Substitutions in a minibinder against a fungal C15 peptidase

The binder covers a surface made almost entirely of loops, where aromatic rings and glycines lie among charged and polar side chains. The target is peptidase C15, a pyroglutamyl peptidase I-like protein from Auriculariales sp. MPI-PUGE-AT-0066. All structures and outcomes here are model predictions, and experiments might show something different.

Target sequence: MPPTAHRDIYVLITGYGPFFSTTHNPSYYAAKPLNRTQISLPGGRITIHLTVIEVQAPIARPAPGPARPPASVTDAPSPPAGGYDFIFHLGQGRAGAFYVETLGHQTGYNQQDVNGELAPVMDIKEAGKVLRGAGKRYQDCESVLRTGIEVGKLVKHLKLTDDKVLQSHDAGRYLCDFIFYCSLAEAQLAKEEQRAQSARKVLFMHVPPAGLPHTLDEMTQMIRHVVSWVVIDHIDN

Starting binder, 71 residues: MTSLDRLRREAEEIAEAAARAAEEAGEPPRNLYPYLESPPDEDGNRFAIEPHIDRDGNVTYTVYDITEVYR

Co-folded model of the target and the binder:
Amino acid sequence: MPPTAHRDIYVLITGYGPFFSTTHNPSYYAAKPLNRTQISLPGGRITIHLTVIEVQAPIARPAPGPARPPASVTDAPSPPAGGYDFIFHLGQGRAGAFYVETLGHQTGYNQQDVNGELAPVMDIKEAGKVLRGAGKRYQDCESVLRTGIEVGKLVKHLKLTDDKVLQSHDAGRYLCDFIFYCSLAEAQLAKEEQRAQSARKVLFMHVPPAGLPHTLDEMTQMIRHVVSWVVIDHIDN
Amino acid sequence: MTSLDRLRREAEEIAEAAARAAEEAGEPPRNLYPYLESPPDEDGNRFAIEPHIDRDGNVTYTVYDITEVYR
């Protein structure tokens, strides 16, 4: 790689809008100030371009026919050619810490969405079970998909400045897990169908509720730290 | 019914619906959506509730006073 070549990296960050009785979801509000901003990495060779979108993810099928994926990257504004290099999904999690997720799950979605509806029934037979999950589009994907990001290494790095960061292997089998799985599956299918070597990176992080303990501004800085680390460690190498 | 009582009822309804769906799927119960907030009540107080489900399916709750979080 020529040492003077400038590189533009495009990152999509998603956060959730209101759902149930929650009107100000911290996952969107912590990310929102980053929309249309850039991070210039040391040395000036790499510029990271941030796009933030607010997602609503009804899991239920809104119309007759095949299962529809949740609101996800398919509704994102298109970057200039080439798509996003990293898609970073955020959701509100438990109070106390950030949780960086390692796995997305295809099935087990048994909570109603904001419209009172459940995820579609999967055409997967397992010992008399009725499985609800990510829909027909992903029927040939594995039941568990793992991020390609070394979450343990990331969490160890983040703990140098904030000890309230943990890895997690269960994103909750709800909206967060659903978008994470679907986004991982799309990256896998795009690589397989297009024969591309550059499968985009996908990660999910749960942020705590605002003030329990982190402020929105502290969460914004954590998001920037994660993005910068992922680009350095997993994308620009 | 207080704002907190409404939150508890809402959490219980979600948990009951999830338990029915898990039973129909032949799956064990799983942790619920972990966090619900109230709008401000008549006195301006806001609460949040965090349900937890144990291995036996028992649900407990952590309650937070979040009145000052968004001021």
């Amino acid at each position: 790689m020529p040492p003077t070549a400038h590189r533009d990296i495009y990152v999509l960050i998603t956060g959730y809008g209101p759902f149930f009785s929650t009107t100000h979801n911290p996952s969107y509000y912590a990310a929102k100030p980053l929309n249309r901003t850039q991070i210039s990495l040391p040395g000036g060779r790499i510029t990271i371009h941030l796009t933030v979108i607010e997602v609503q993810a009804p899991i239920a099928r809104p119309a007759p026919g095949p299962a529809r994926p949740p609101a996800s990257v398919t509704d994102a504004p298109s970057p200039p050619a080439g798509g996003y290099d990293f898609i970073f999904h955020l959701g509100q999690g438990r109070a106390g810490a950030f949780y960086v997720e390692t796995l997305g799950h295809q099935t087990g979605y048994n909570q109603q969405d904001v419209n009172g509806e459940l995820a579609p029934v999967m055409d997967i037979k397992e010992a008399g079970k009725v499985l609800r999950g990510a829909g027909k589009r992903y029927q040939d994907c594995e039941s568990v998909l793992r991020t390609g990001i070394e979450v343990g290494k990331l969490v160890k790095h983040l703990k140098l400045t904030d000890d309230k960061v943990l890895q997690s292997h269960d994103a909750g089998r709800y909206l967060c897990d659903f978008i994470f799985y679907c986004s991982l599956a799309e990256a896998q299918l795009a690589k397989e169908e297009q024969r591309a070597q550059s499968a985009r990176k996908v990660l999910f992080m749960h942020v705590p509720p605002a003030g329990l303990p982190h402020t929105l501004d502290e969460m914004t800085q954590m998001i920037r730290h994660v993005v910068s680390w992922v680009v350095i460690d997993h994308i620009d190498n | 019914m207080t704002s907190l009582d409404r939150l508890r009822r809402e959490a219980e309804e979600i948990a009951e619906a999830a338990a029915r769906a898990a039973e129909e799927a032949g799956e064990p119960p799983r942790n619920l959506y972990p966090y619900l907030e109230s709008p401000p009540d008549e006195d301006g107080n806001r609460f949040a509730i965090e349900p937890h489900i144990d291995r036996d399916g028992n649900v407990t709750y952590t309650v937070y006073d979040i009145t000052e979080v968004y001021r």

Each step makes substitutions in the template, the best binder so far, and is compared with it.

Q: What does A18S+E24K+E27P do to the starting binder?

A: It is predicted to be harmful, and the variant has no reliable placement. In the template's first helix, Ala18 rests on target Gln111 and Glu24 grazes target Val130, while loop residue Glu27 hydrogen-bonds to target Asn110. Proline cannot reproduce that bond, which may contribute. The template stays.

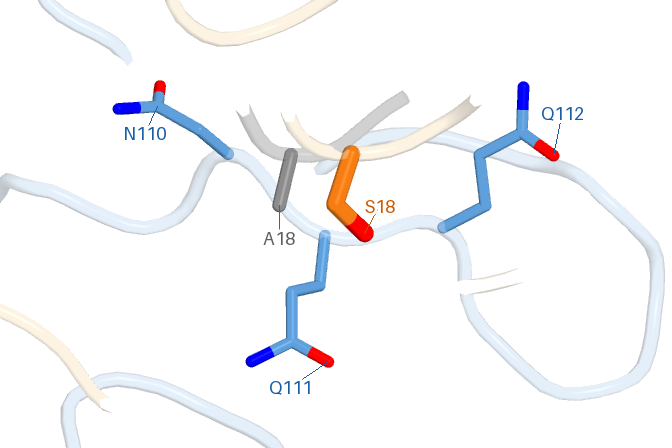
A18S is shown near target Asn110, Gln111 and Gln112, with the old side chain gray, the new one orange and target residues blue. In every panel, a dashed line is a polar contact in that particular model; a bond that most other predictions lack is treated as absent in the text.

Q: How does A21V+S38R+V69I fare?

A: Computed binding goes down, with no dependable pose, so these are dropped. Helical Ala21 lies against target Asn110 and Leu118, Ser38 in the first strand brushes target Ser21, and loop residue Val69 meets target Ala210. Every replacement is larger, so crowding is a possible cause.

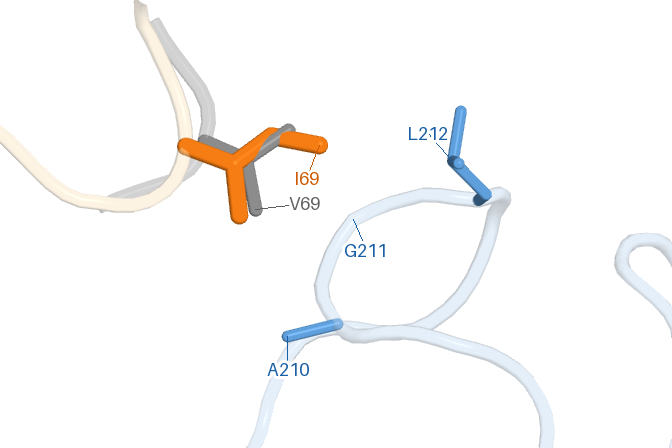
V69I is shown with target Ala210, Gly211 and Leu212.

Q: What comes of Y33F+Y35R+E37Y?

A: The set is computed to be unfavorable and is discarded, its position on the target uncertain. The template's loop residue Tyr33 contacts target Phe19, Tyr174 and Gln111. In the first strand, Tyr35 lies on target Gln92, Pro209 and Leu212, and Glu37 meets target Ser21 and Thr22. Arginine may be a poor match for the largely nonpolar surroundings of position 35.

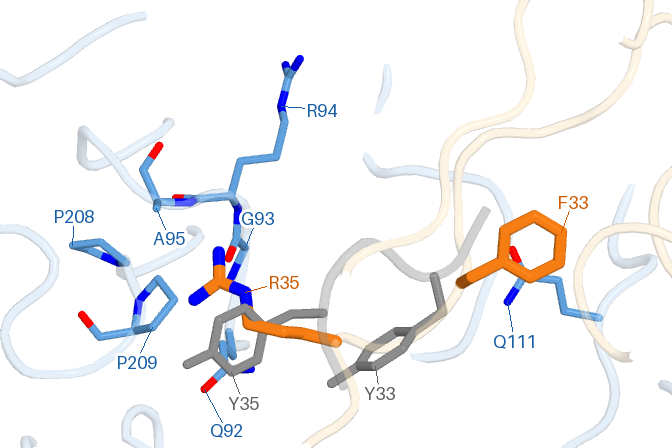
Y35R and Y33F are overlaid on the template's pose near target Gln92, Arg94, Gln111 and Pro209.

Q: What is the effect of E10T+P34E+Y64H?

A: It is predicted to diminish binding and yields no trustworthy complex. Helical Glu10 only skims target Phe20 and Ser21, but loop residue Pro34 sits on target Gly93, and Tyr64 in the third strand covers target Ala95 and Leu212. Losing proline's rigidity or shrinking that ring could each matter. The template is unchanged.

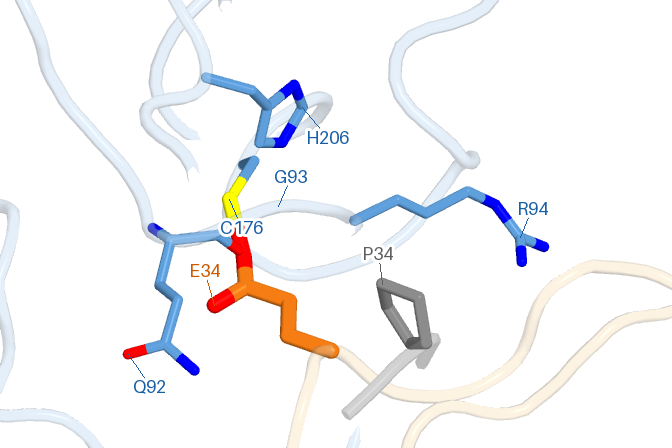
P34E is shown with target Gln92, Gly93 and Arg94.

Q: What happens with I14F+Y35F+I53L?

A: The modelled interface improves, and this becomes the template. On the helix, Ile14 touched target Phe20, whereas Phe14 also reaches target Gln111 and Tyr174, plausibly because a broad ring suits this aromatic patch. Phe35 keeps tyrosine's packing partners and adds backbone hydrogen bonds to target Thr22 and Gln92. Position 53, in the second strand, has no lasting contact before or after. The binder also shifts, loosening some contacts of its helical alanines, so no one substitution can be credited.

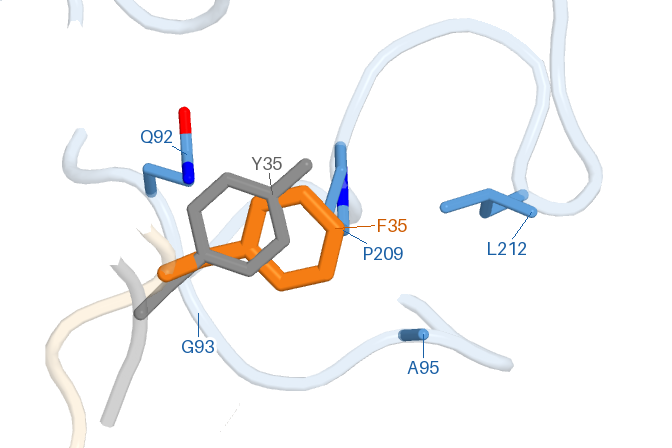
Y35F is shown with target Gln92, Pro209 and Leu212.

Q: How does F35L+E37A+E50L compare?

A: Computed binding goes down sharply, leaving no credible pose, and the set is rejected. It removes the binder's ring from target Pro209 and Leu212 and trims Glu37, which packs against target Thr22. In the second strand, Glu50 lies along target Arg94 and hydrogen-bonds to the backbone of target Ala95, a polar role that leucine cannot fill. Any of these losses could contribute.

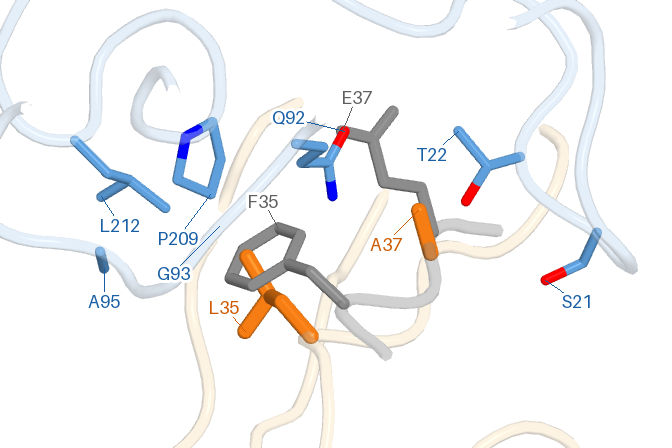
F35L and E37A are overlaid on the template's pose near target Ser21, Thr22, Pro209 and Leu212.

Q: What does R30P do?

A: It is predicted to boost binding greatly and is carried forward. In the loop after the helix, Arg30 formed a salt bridge with target Asp170 but also pressed against the like charge of target Arg173. Pro30 instead packs on target Gly172, and neighboring Asn31 and Leu32 now engage target Arg94. This lone substitution earns the credit. Relieving repulsion and stiffening the loop probably outweigh the lost salt bridge.

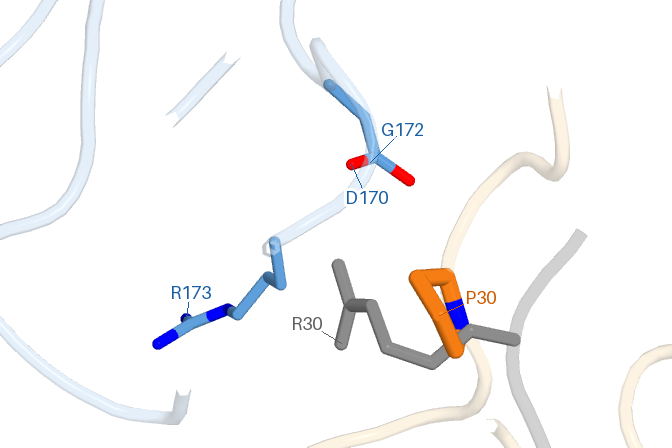
R30P is shown with target Asp170, Gly172 and Arg173.

Q: What follows from L32E+Y33R+L36Y?

A: The modelled interface deteriorates badly, so the template stays. By now the binder's Tyr33 nestles against target Gly93, Ala171, Gly172 and His206 and hydrogen-bonds to target Glu101 and Asp170. Arg33 gives this up and lands near the positive target Arg94, a likely penalty. As the binder shifts, Glu32 trades leucine's backbone bond to target Arg94 for contacts with target Gly172 and Tyr174. In the first strand, Tyr36 meets target Phe20 just as leucine did.

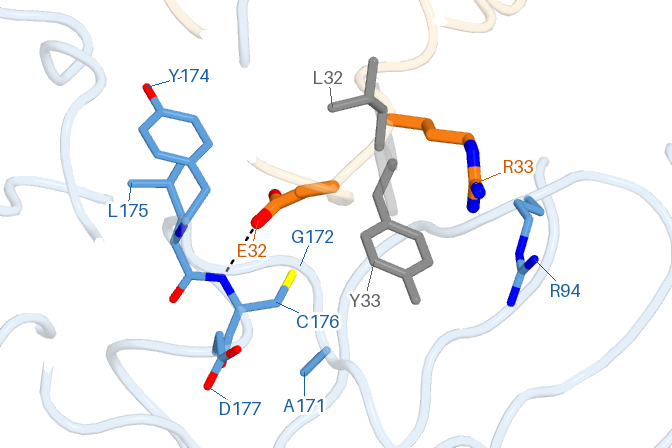
Y33R and L32E are shown with target Arg94, Gly172 and Tyr174.

Q: How does F14Y+E24Q+E50L turn out?

A: It is predicted to be very harmful, gives no reliable placement and is dropped. Tyrosine adds a hydroxyl to the ring that lies among target Phe20, Gln111 and Tyr174, and glutamine neutralizes Glu24, now hydrogen-bonded to target Asn110. E50L again removes a polar partner for target Ala95, making it a suspect, though it is never tested alone.

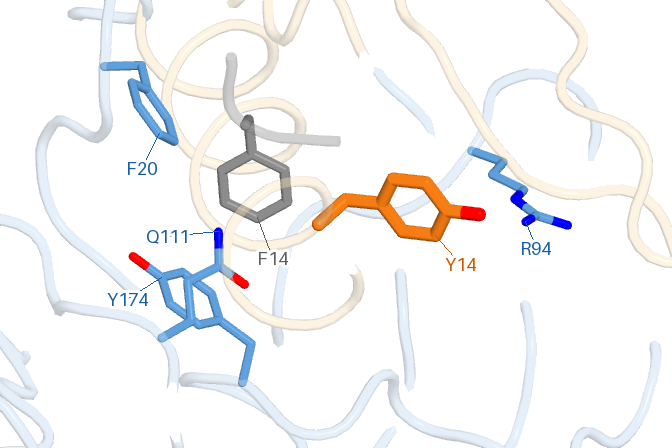
F14Y is overlaid on the template's pose near target Phe20, Gln111 and Tyr174.

Q: What about F14W+A21M+E23D?

A: These are computed to be strongly unfavorable, with no convincing complex, and are not kept. All lie in the helix, where Glu23 has no stable target contact. Tryptophan enlarges the ring facing target Phe20, and methionine lengthens a side chain already against target Asn110 and Gln111. This face may lack room for the extra bulk.

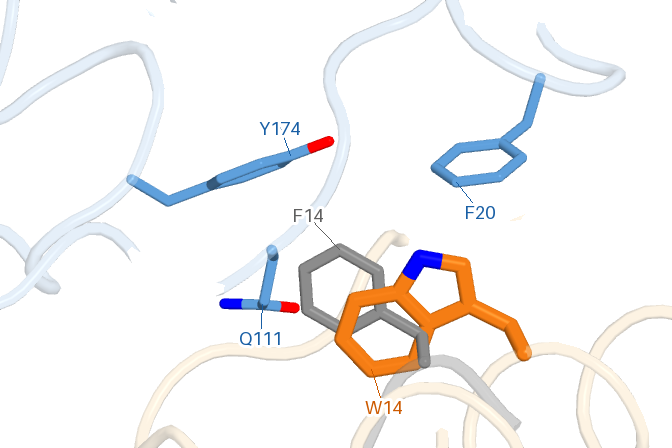
F14W is shown with target Phe20, Gln111 and Tyr174.

Q: What results from E24F+G26F+E37F?

A: Computed binding goes down steeply, the pose is uncertain, and the template stands. Phenylalanine cannot replace the hydrogen bond from Glu24 to target Asn110. Gly26 makes no regular contact but may help the chain turn out of the helix. Glu37 bonds to target Ser21 through the backbone, so the effect of a ring there is unclear.

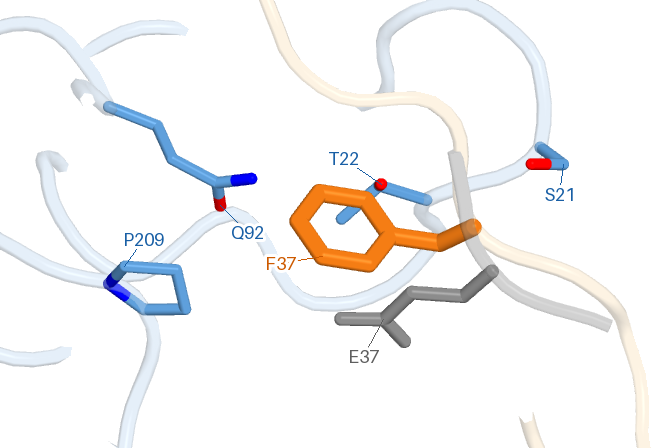
E37F is overlaid on the template's pose near target Ser21 and Thr22.

Q: What does E24M+Y33I+P34E change?

A: It is predicted to diminish binding and is set aside. Met24 loses the hydrogen bond to target Asn110. Ile33 keeps tyrosine's packing partners but not its bonds to target Glu101 and Asp170. Glu34 contacts target Phe19 and Tyr174, where proline touched target Phe20. Packing alone seems not to make up for the missing polar contacts.

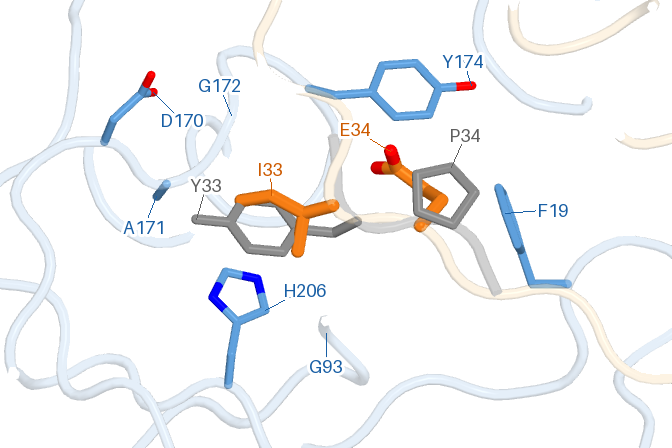
Y33I and P34E are shown with target Phe19, Gly93, Asp170 and Tyr174.

Q: How does the binder respond to F14Y+L32R+F35V?

A: The modelled interface deteriorates severely, and none is retained. In a shifted pose, Tyr14 touches target Phe19 and Phe20 and bonds to target Gln111, but leaves target Tyr174. Arg32 bonds to the backbone of target Asp170 while approaching the like charge of target Arg94. Val35 meets target Gln92 and Pro209 but no longer target Leu212. Repulsion and thinner nonpolar coverage are plausible causes.

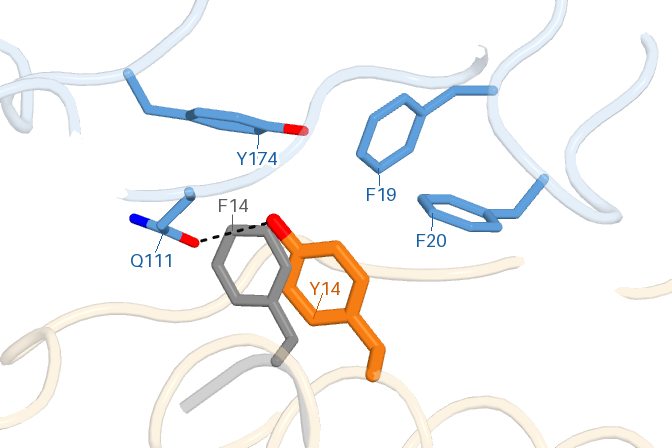
F14Y is shown with target Phe19, Phe20, Gln111 and Tyr174.

Q: What is the result of L32F+E50Q+P51I?

A: It is predicted to be helpful and becomes the template. Phe32 gives up leucine's backbone bond to target Arg94 and packs on target Gly172 and Tyr174. Gln50 keeps glutamate's contacts and adds a hydrogen bond to the backbone of target Gly93, perhaps because an amide can donate as well as accept. Position 51 stays clear of the target, though removing proline may suit its strand. The binder shifts, with Phe14 exchanging target Tyr174 for Phe19. The individual contributions remain unresolved.

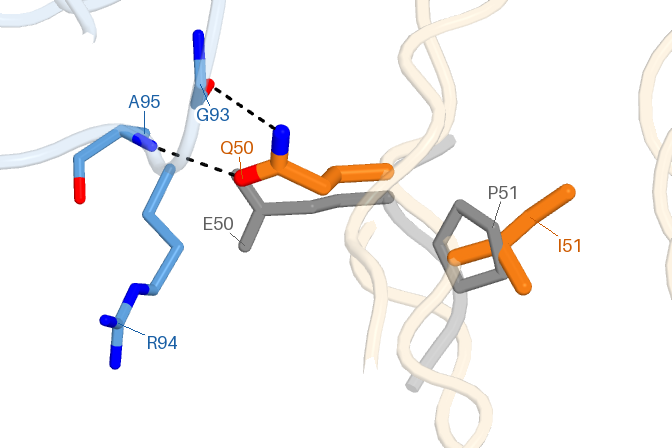
E50Q and P51I are shown with target Gly93, Arg94 and Ala95.

Q: Where does A21S+Y64F+V69I lead?

A: Computed binding goes down a long way, so the template stays. Ser21 hydrogen-bonds to the backbone of target Asn110 and Gln111, which alanine only grazed. Phe64 keeps tyrosine's partners, and Ile69 extends from target Ala210 to Gly211 and Leu212. These contacts do not explain the drop, although elsewhere Phe14 leaves target Phe19 and Tyr33 loses a bond to target Arg94.

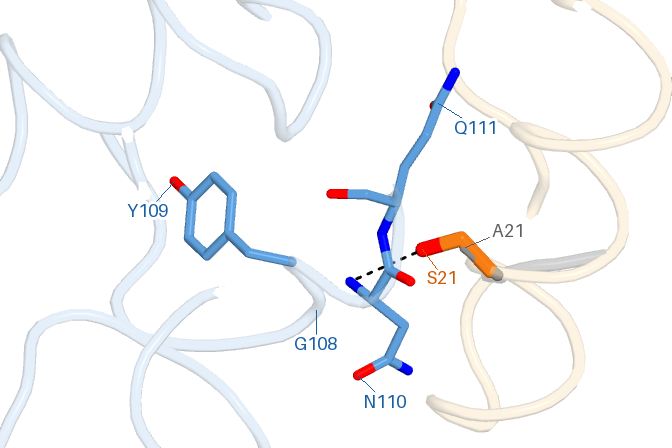
A21S is shown near target Asn110 and Gln111, with the old binder laid onto the new pose.

Q: What does E12R+F14L+H52E bring?

A: It is computed to be highly unfavorable and is discarded. Helical position 12 remains away from the target, and Glu52 in the second strand just brushes target Arg94. Leu14 keeps target Phe20 but loses Phe19, while Tyr33 parts from target Arg94. The missing ring at position 14 is a reasonable suspect.

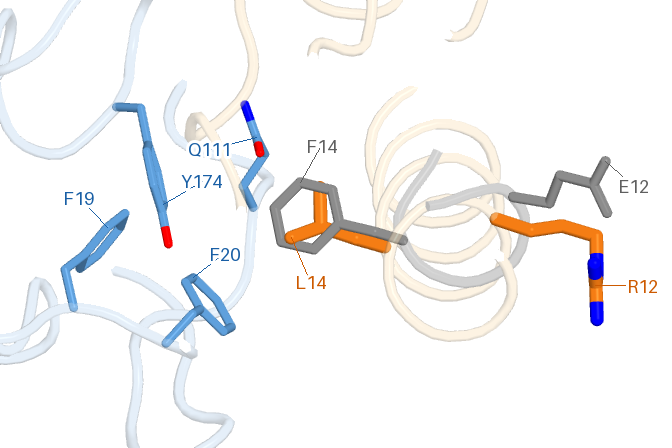
F14L and E12R are shown with target Phe19, Phe20, Gln111 and Tyr174.

Q: How does Y64W fare?

A: It is predicted to be harmful and is not kept. Trp64 covers target Ala95 and Leu212, as tyrosine did. Elsewhere, the binder's Ala21 gains contact with target Asn110, but Asn31 loses target Asp170 and Arg55 leaves target Arg173. The larger ring finds no new partner and may disturb the fit at a distance.

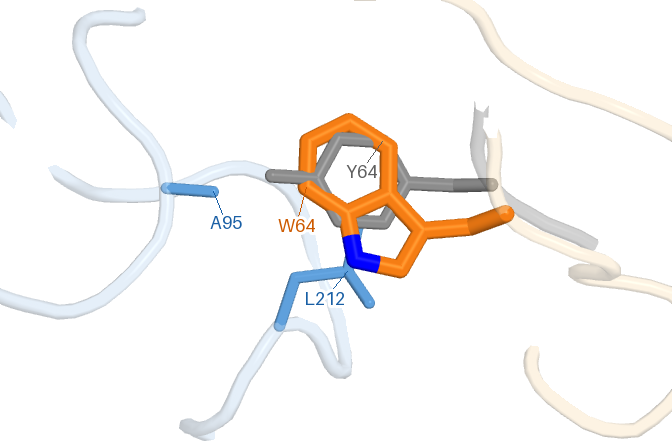
Y64W is shown with target Ala95 and Leu212.

The best design carries I14F+R30P+L32F+Y35F+E50Q+P51I+I53L. It has a confidently modelled interface and is predicted to bind far better than the starting binder.

Final binder: MTSLDRLRREAEEFAEAAARAAEEAGEPPPNFYPFLESPPDEDGNRFAIQIHLDRDGNVTYTVYDITEVYR

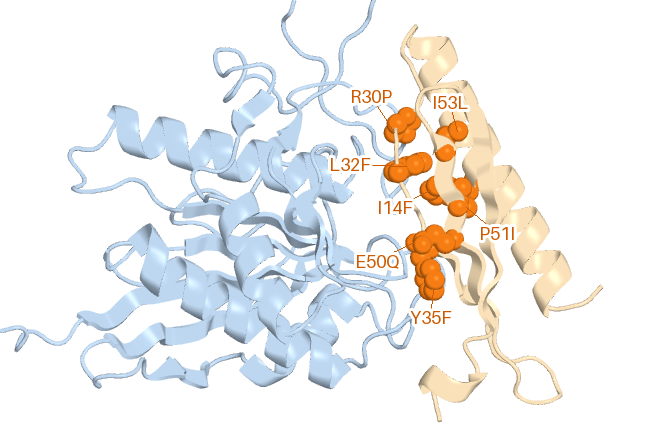
The whole final complex is shown with the target pale blue, the binder pale orange and side chains that differ from the start as orange spheres.

The predictions favor rings on this target's nonpolar patches: binder Phe14 on target Phe19 and Phe20, Phe32 on target Gly172 and Tyr174, Phe35 on target Pro209 and Leu212, and Tyr64 on target Ala95 and Leu212. Polar contacts complete the interface, with binder Glu27 bonding to target Asn110, Asn31 to target Asp170, Tyr33 to target Arg94, and Gln50 to the backbone of target Gly93 and Ala95. The clearest single preference is for proline over arginine at binder position 30, beside target Arg173.

The predictions disfavor tryptophan at binder position 64. More tentatively, since these substitutions came in groups, they argue against arginine at 32 or 33 near target Arg94, replacing phenylalanine at 14, aliphatic or charged side chains at 35, anything larger than alanine at 21, and leucine at 50.